# Designing a nanobody against phage tail assembly chaperone G

The target is phage tail assembly chaperone G from Planococcus: MRKLVIRIYTEGKIKKFTAPRFVSWDTFNKTMVMQKEFDSDAPNEVVLPKCYPLVCSIFGHQFTVEQLEQGYDIKEILIKTSEALNYVISTADLSNRGEVVPFEGRRKRSSKTYINRG

The starting nanobody, numbered sequentially along its chain: QVQLVESGGGLVQAGGSLRLSCAASRRDLTQIAMAWFRQAPGKEREFVAKILWSFGLATYGDSVKGRFTISRDKGKNTVYLQMDSLKPEDTAVYYCAAGRSYDDLDDPDAADYWGQGTQVTVSS

In silico complex, binder last:
């Protein structure tokens, strides 16, 4: 099972946090709401402030929204939010809800062949 | 399952432009990033560009930075590659890919889905 980690500058140093291995119903609901907004045409400026509380929730509130806002690169939050949503969806096996799911998260053995033959 | 279909390849003179498209048959929510790779004859597959689907954040390979632009249309489940100031060295089969990790998708092994490829040939 893949781990979700984040590194935040806080208390004068970089601290590493790992997301809980299970997903609460509250976190799942928040994730689904945000996924709908991410699939909309809403501009990044509208969505960006909502990324922080969502990431905090997915990480089990091991850090506050304020700590994340102050200690994490603004350009990186968009990537981390996308990774966090993927983590929740993949952990809950939500990819089966009306979509085709790649097997072990890796499609066949084609990637090895592409690198060498491609 | 997701099928990726590239189009827009062809023959173009050096200095010209082409726009590639990659249409996805459906939205797979686990796929947070899309990328373009290319492979010239006798060479290994090379990273060209990647985009974070939801937010449009893009990263480019050094050889194409400033000349190529990746973009997407969420409503059409389509990613694009606008290729300007084309050089003979850009001649290759161009592949569309999707993956679960934006940071890793400059590595072909990180891709979950691949298209069949579209040929781009840039003449002198």
């Amino acid at each position: 099972m893949r781990k979700l980690v984040i590194r935040i500058y806080t208390e004068g140093k970089i601290k590493k946090f790992t997301a809980p291995r299970f997903v609460s119903w509250d976190t799942f609901n928040k994730t689904m709401v945000m996924q709908k907004e991410f699939d909309s045409d809403a501009p990044n400026e509208v969505v960006l402030p909502k990324c922080y509380p969502l990431v905090c929730s997915i990480f089990g509130h091991q850090f506050t929204v304020e700590q994340l806002e102050q200690g994490y690169d603004i350009k990186e939050i968009l990537i981390k939010t996308s990774e966090a949503l993927n983590y929740v969806i993949s952990t809950a096996d939500l990819s089966n809800r009306g979509e085709v799911v790649p097997f072990e998260g890796r499609r066949k053995r084609s990637s090895k062949t592409y690198i060498n033959r491609g | 399952q997701v099928q990726l279909v590239e189009s827009g390849g062809g023959l173009v003179q050096a200095g010209g432009s082409l726009r590639l498209s990659c249409a996805a048959s459906r939205r797979d929510l686990t796929q947070i990033a899309m990328a373009w790779f290319r492979q010239a004859p006798g060479k290994e597959r090379e990273f060209v560009a990647k985009i974070l689907w939801s937010f449009g954040l893009a990263t480019y390979g050094d050889s194409v930075k400033g000349r190529f632009t990746i973009s997407r249309d969420k409503g059409k489940n389509t990613v694009y590659l606008q290729m300007d100031s084309l050089k003979p060295e850009d001649t290759a089969v161009y592949y569309c890919a999707a993956g679960r990790s934006y940071d890793d998708l400059d590595d072909p092994d990180a891709a979950d889905y691949w298209g069949q490829g579209t040929q781009v040939t840039v003449s002198s």

Every structure here is a computed model, and every binding outcome is a prediction drawn from those models, not a measurement.

## Round 1: What do Leu29→Trp and Leu52→Phe do?

The binder's Leu29, in CDR1, rests against target Gln35 and Ile89, while Leu52, in CDR2, meets target Leu78, Ile79 and Ser82. With both substitutions, the nanobody is a much poorer predicted binder and has no reliable docking position. Aromatic rings may be too bulky for one or both sites. The starting sequence remains the working design.

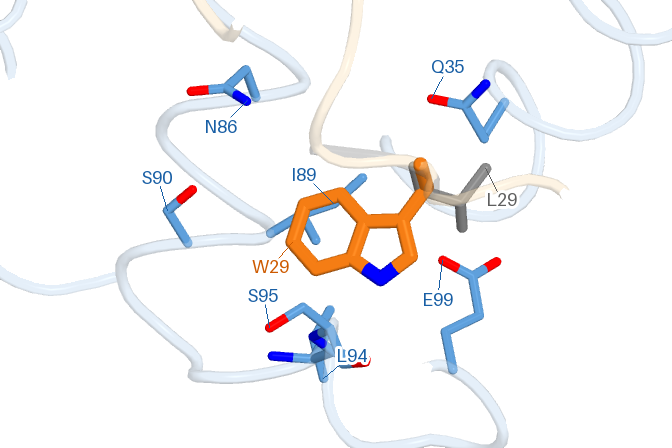
Leu29→Trp overlaid on the earlier pose near target Gln35 and Ile89, with the old side chain gray, the new one orange and target residues blue. The close-ups each come from a single predicted structure, whose polar contacts are dashed; the description keeps to bonds found in a majority of the models.

## Round 2: How do Arg27→Asn and Tyr102→Leu fare?

Arg27 in CDR1 forms a salt bridge with target Asp39, and Tyr102 in CDR3 lies against target Ile79. This variant is expected to be a far weaker binder, and the model cannot place it with confidence. Asparagine has no charge to offer and leucine lacks tyrosine's flat ring, so either could be responsible.

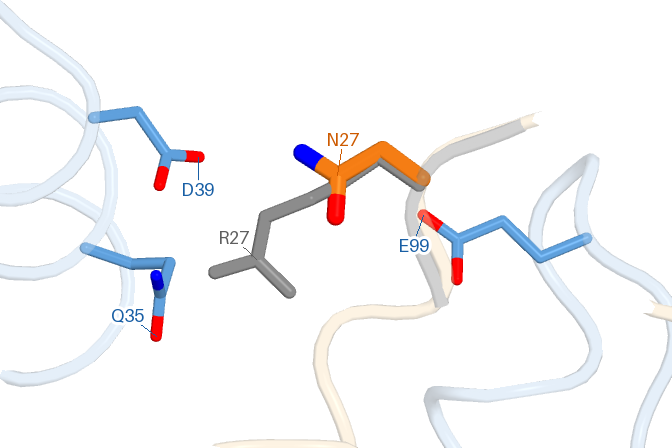
Arg27→Asn overlaid on the earlier pose, with target Gln35 and Asp39.

## Round 3: What follows from Thr30→Tyr and Tyr102→Asp?

Thr30 in CDR1 makes a backbone hydrogen bond to target Asn86, while Tyr102 covers target Ile79. The result is a much poorer predicted binder, with no dependable pose. Aspartate would put a charge beside a hydrophobic side chain, though crowding at position 30 could also contribute.

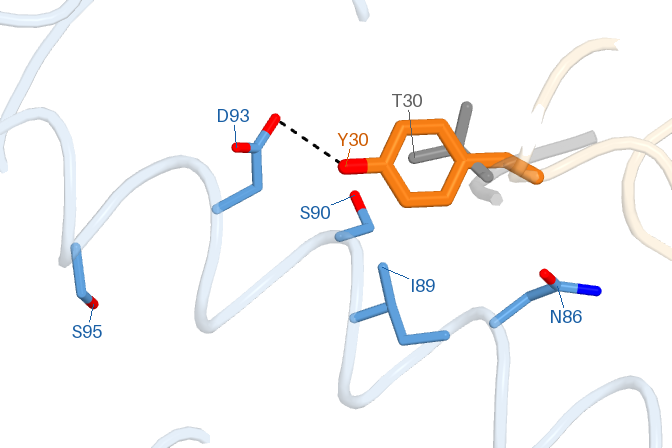
Thr30→Tyr beside target Asn86, Ile89 and Ser90.

## Round 4: What is the effect of Ser54→Thr and Phe55→Arg?

In CDR2, Ser54 only grazes target Gln35, Phe38 and Asn44. Phe55 nestles among target Phe38, Asn44, Val47 and Leu78, and its backbone hydrogen-bonds to Asn44. The pair is expected to make a weaker binder, so the working design stands.

The nanobody shifts, with Thr54 against target Phe38 and Asp39. Arg55 still touches target Phe38 and hydrogen-bonds to Asn44 and the backbone of Phe38, Ser40 and Ala42, but leaves Val47 and Leu78. Framework Lys74 trades its hydrogen bond to the target Phe38 backbone for a salt bridge with Asp39, and Leu29 loses target Gln35. The new polar contacts apparently cannot replace the hydrophobic packing.

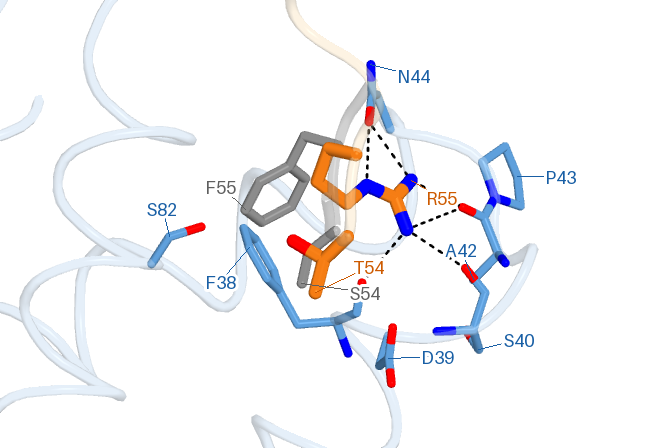
Phe55→Arg and Ser54→Thr near target Phe38, Asp39, Ser40 and Asn44.

## Round 5: What about Arg27→Ala with Tyr113→Pro?

Arg27 pairs with target Asp39, whereas Tyr113 in CDR3 just brushes target Pro102. Together the substitutions give a poorer predicted binder. Neither new residue keeps a steady contact, the pose moves, and Phe55 stops packing against target Asn44. The missing salt bridge is a likely cause, although proline could also reshape CDR3.

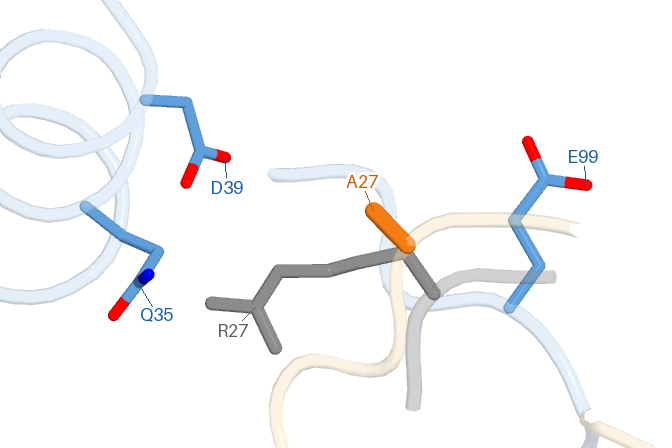
Arg27→Ala with target Gln35 and Asp39.

## Round 6: Where do Arg100→Asn and Asp103→Tyr lead?

Both CDR3 residues sit near like charges: Arg100 by target Arg2, and Asp103 by target Glu76 and Glu83. This variant is a better predicted binder and becomes the working design.

In an adjusted pose, Asn100 lightly touches target Asn86, while Tyr103 hydrogen-bonds to target Glu76 and leans on Ile79. Relief of repulsion probably helps, and tyrosine suits a spot where an acid adjoins a hydrophobic residue. The credit cannot be divided between the two substitutions.

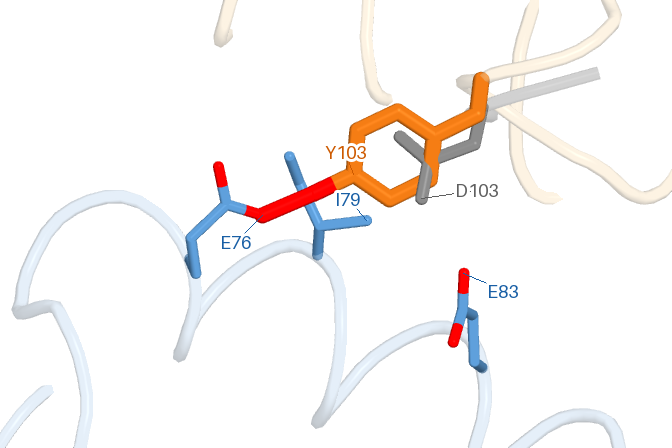
Asp103→Tyr among target Glu76, Ile79 and Glu83.

## Round 7: How do Leu52→Arg and Ser54→Met play out?

Leu52 sits against target Leu78, Ile79 and Ser82, and Ser54 skims target Gln35, Phe38 and Asp39. A far weaker binder is expected, and no convincing complex emerges. Burying arginine's charge against hydrophobic residues is a plausible cost, but methionine's share is unknown.

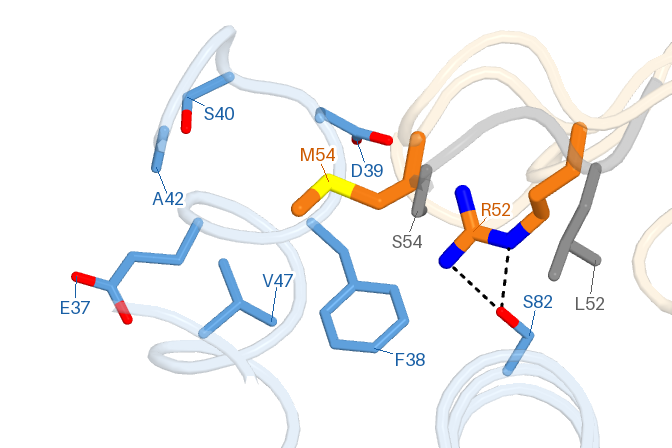
Leu52→Arg and Ser54→Met near target Phe38, Asp39 and Ser82.

## Round 8: What does Phe55→Leu do?

Phe55 now fills a pocket lined by target Phe38, Asn44, Val47, Cys51, Leu78 and Thr81, keeping its backbone hydrogen bond to Asn44. This single substitution yields a much poorer predicted binder that cannot be docked reliably. Leucine is hydrophobic too, so the pocket seems to need the size and shape of the ring.

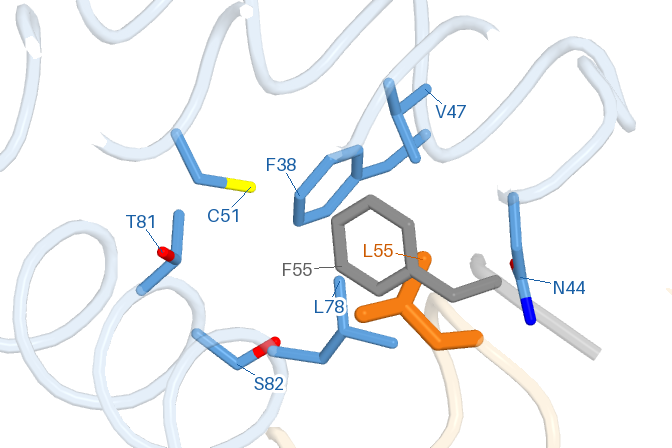
Phe55→Leu among target Phe38, Val47, Cys51 and Leu78.

## Round 9: How does Arg27→Asn fare alone?

Arg27 still holds its salt bridge to target Asp39. With asparagine there, the nanobody is expected to be a much weaker binder. Asn27 makes no lasting contact, and as the pose shifts, Leu29 comes away from target Gln35. Arginine's reach and charge appear to anchor CDR1.

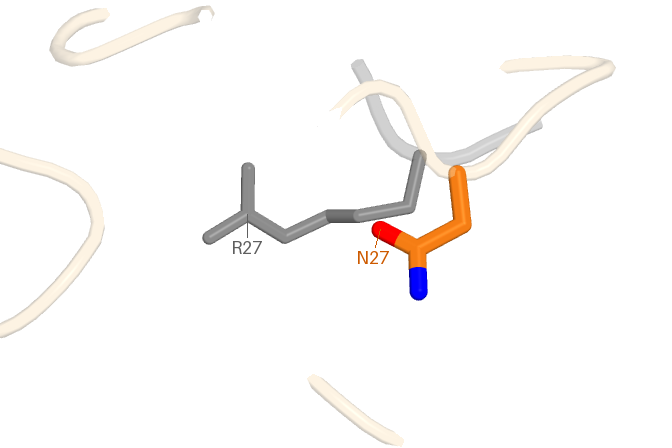
Arg27→Asn with the earlier binder overlaid on the new pose, where no target residue is close enough to draw.

## Round 10: What comes of Arg27→Ile and Leu52→Lys?

These substitutions replace the partner of target Asp39 and the leucine beside target Leu78, Ile79 and Ser82. The variant is a far poorer predicted binder, and its placement is uncertain. Both look mismatched, since isoleucine cannot form a salt bridge and lysine brings charge to a largely hydrophobic patch.

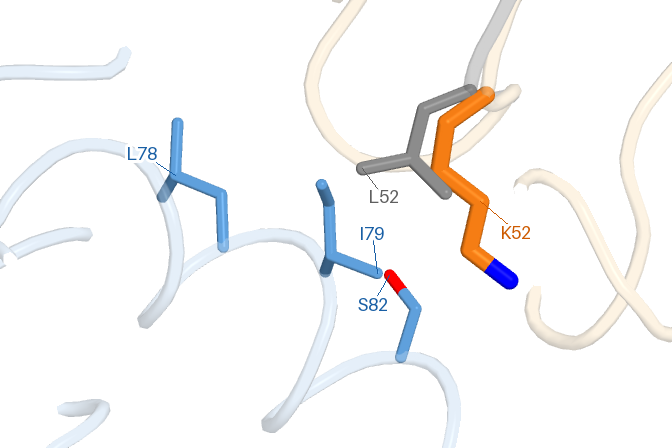
Leu52→Lys overlaid on the earlier pose, with target Leu78, Ile79 and Ser82.

## Round 11: What happens with Arg27→Gln and Ile32→Thr?

Arg27 reaches target Asp39, while Ile32, also in CDR1, lies along target Ser82, Glu83 and Asn86. The model finds this a much poorer predicted binder and settles on no trustworthy pose. Glutamine is neutral, so the lost charge pair may be explanation enough, leaving the smaller threonine's effect unresolved.

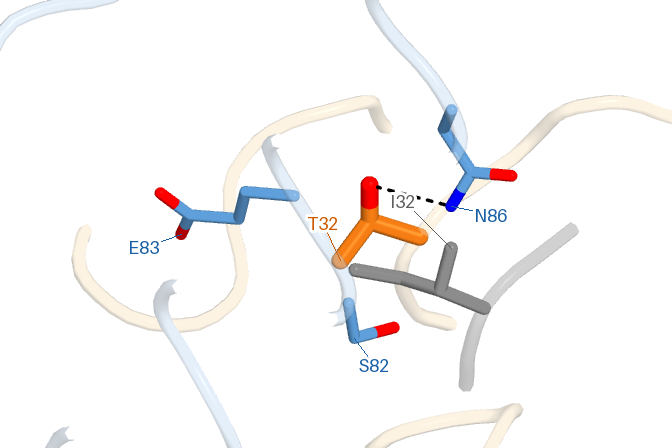
Ile32→Thr beside target Ser82, Glu83 and Asn86.

## Round 12: What do Ala58→Thr and Asp112→Ser change?

Neither Ala58 in CDR2 nor Asp112 in CDR3 is in steady contact with the target. The variant is expected to be a stronger binder, and both substitutions join the working design.

The new residues also stay off the target, but the pose shifts: Ser54 gains a hydrogen bond to target Asp39, and Leu57 now reaches target Leu78. An indirect effect on loop shape or overall charge is possible, though the contacts do not reveal the cause.

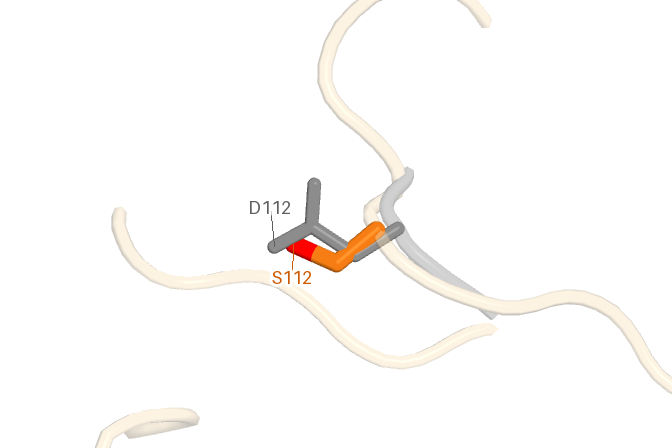
Asp112→Ser, with no target residue near enough to draw.

## Round 13: How do Thr30→Val and Leu57→Gly turn out?

By now Thr30 only brushes target Asn86, Ile89 and Ser90, while Leu57 in CDR2 covers target Leu78 and Ile79. The outcome is a much poorer predicted binder with no well-defined pose. Glycine is the likelier cause, as it removes a packing side chain and may loosen the loop, but valine cannot be cleared.

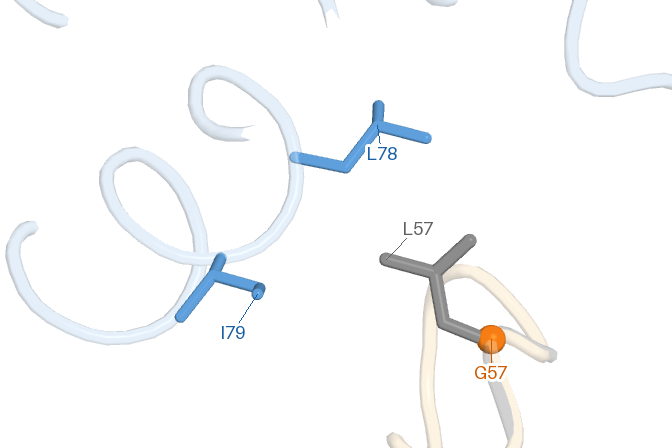
Leu57→Gly overlaid on the earlier pose, with target Leu78 and Ile79.

## Round 14: What is the effect of Ser54→Leu?

Ser54 touches target Phe38 and hydrogen-bonds to Asp39. Leucine here makes a better predicted binder, which is carried forward as the working design.

The pose adjusts, and Leu54 packs against both target residues without the hydrogen bond. Extra nonpolar contact beside Phe55 probably outweighs that loss. Threonine and methionine appeared here only alongside substitutions at positions 55 and 52, which may have masked their own effects.

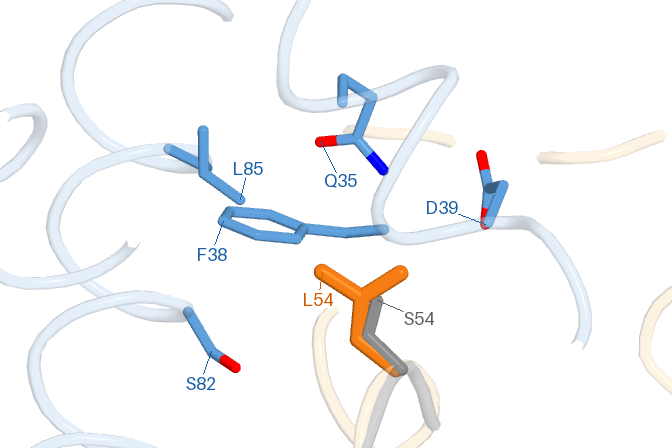
Ser54→Leu near target Gln35, Phe38, Asp39 and Leu85.

## Round 15: What follows from Phe55→Pro and Tyr102→Asn?

Phe55 contacts target Phe38, Asn44, Val47, Leu78 and Thr81, and Tyr102 rests on target Ile79. Replacing both is expected to give a far weaker binder, for which no credible pose appears. Proline cannot fill the pocket as a phenyl ring does and lacks a backbone NH, while asparagine offers little nonpolar surface. Either could be costly.

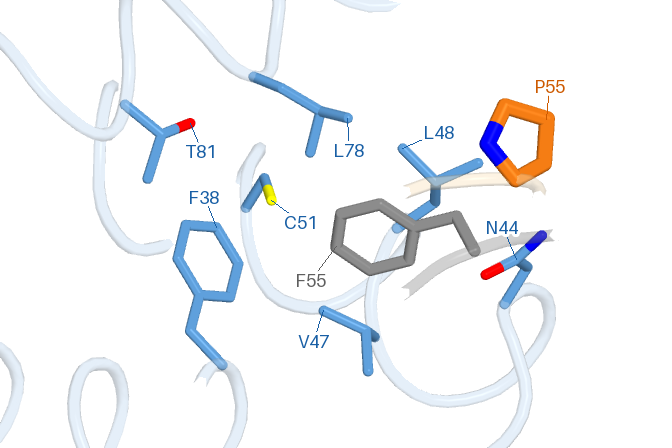
Phe55→Pro among target Phe38, Asn44, Val47 and Leu78.

## Round 16: What does Tyr102→Arg do?

Tyr102 lies on target Ile79, as does its neighbor Tyr103. Arginine in its place makes a much poorer predicted binder.

In the shifted complex, Arg102 leaves Ile79 for target Glu83 and Arg2, the latter a like charge. Tyr103 loses its hydrogen bond to target Glu76, and Leu54 parts from target Asp39. Lost ring packing, compounded by repulsion, is the probable reason.

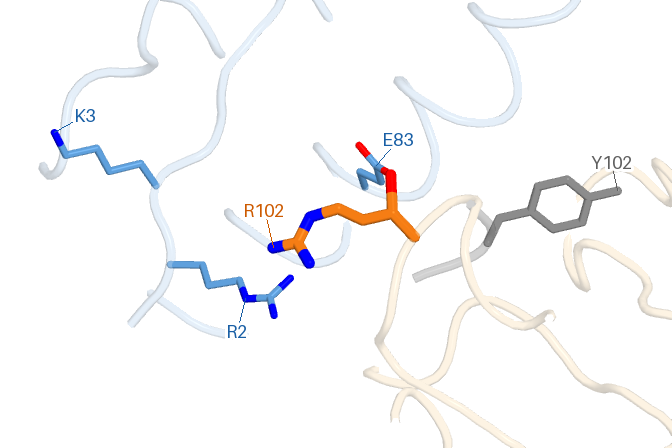
Tyr102→Arg near target Arg2, Lys3 and Glu83, with the earlier binder overlaid on the new pose.

## Round 17: How do Arg27→Ala and Ile32→Leu fare?

Arg27 is paired with target Asp39, and Ile32 meets target Ser82, Glu83 and Asn86. This combination is expected to be a much weaker binder.

Leu32 keeps the same partners, but Ala27 has no stable contact. The nanobody moves, losing packing between Leu29 and target Gln35, Phe55 and target Asn44, and Lys74 and target Asp39. The pattern points mainly to the salt bridge, though leucine's different shape may contribute.

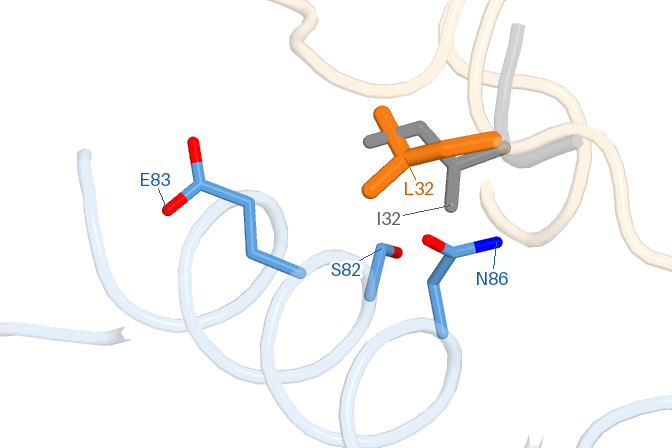
Ile32→Leu against target Ser82, Glu83 and Asn86.

## Round 18: What about Arg27→Asn with Leu52→Ser?

Arg27 supplies the charge opposite target Asp39, and Leu52 fits against target Leu78, Ile79 and Ser82. The substitutions produce a far poorer predicted binder whose pose is unresolved. Asn27 was already costly alone, and a small, polar serine would probably leave a gap as well.

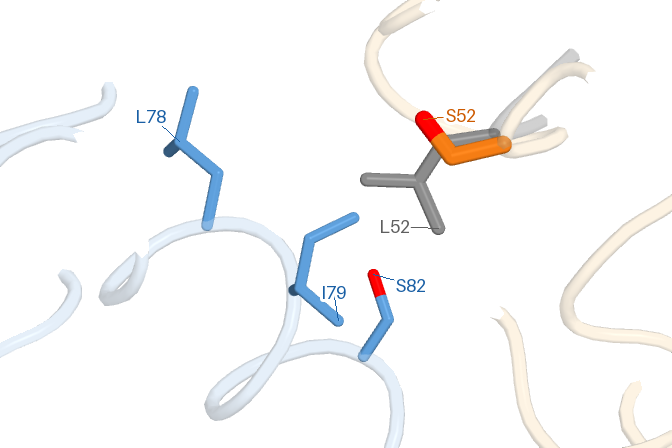
Leu52→Ser beside target Leu78, Ile79 and Ser82.

## What this target wants from a binder

The best design is the one from round 14, carrying Ser54→Leu, Ala58→Thr, Arg100→Asn, Asp103→Tyr and Asp112→Ser. It is a far better predicted binder than the starting nanobody, with a confidently modeled interface.

Its sequence: QVQLVESGGGLVQAGGSLRLSCAASRRDLTQIAMAWFRQAPGKEREFVAKILWLFGLTTYGDSVKGRFTISRDKGKNTVYLQMDSLKPEDTAVYYCAAGNSYYDLDDPDAASYWGQGTQVTVSS

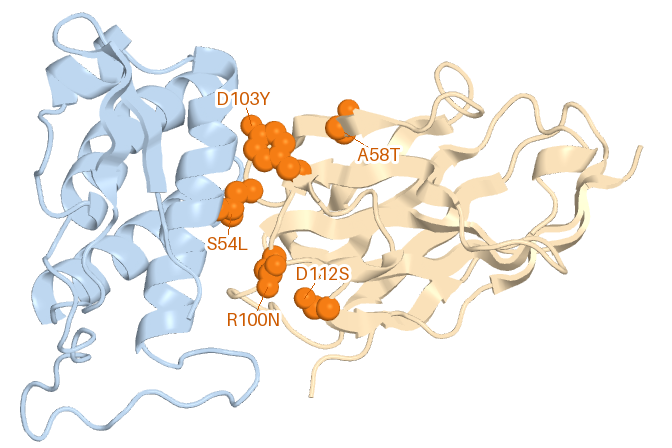
The final complex, with the target pale blue, the binder pale orange and the side chains that differ from the start as orange spheres.

The predictions favor a hydrophobic CDR2 facing target Phe38, Val47, Leu78 and Ile79, with an aromatic ring at binder position 55 and leucines at 52, 54 and 57. They also favor a long, positive side chain at position 27 to pair with target Asp39, beside framework Lys74, which hydrogen-bonds to the backbone of target Phe38 and Ser40.

In CDR3, tyrosines at 102 and 103 cover target Ile79, with the second also bonding to Glu76. In CDR1, Leu29 and Ile32 complete the packing. These two, like Leu52 and Leu57, were changed only in pairs, so their individual requirements are less certain.

The models argue against removing Arg27's charge, shrinking Phe55 or introducing charge into the hydrophobic patch. They also disfavor positive residues near target Arg2 and, more tentatively, acidic ones near target Glu76 and Glu83.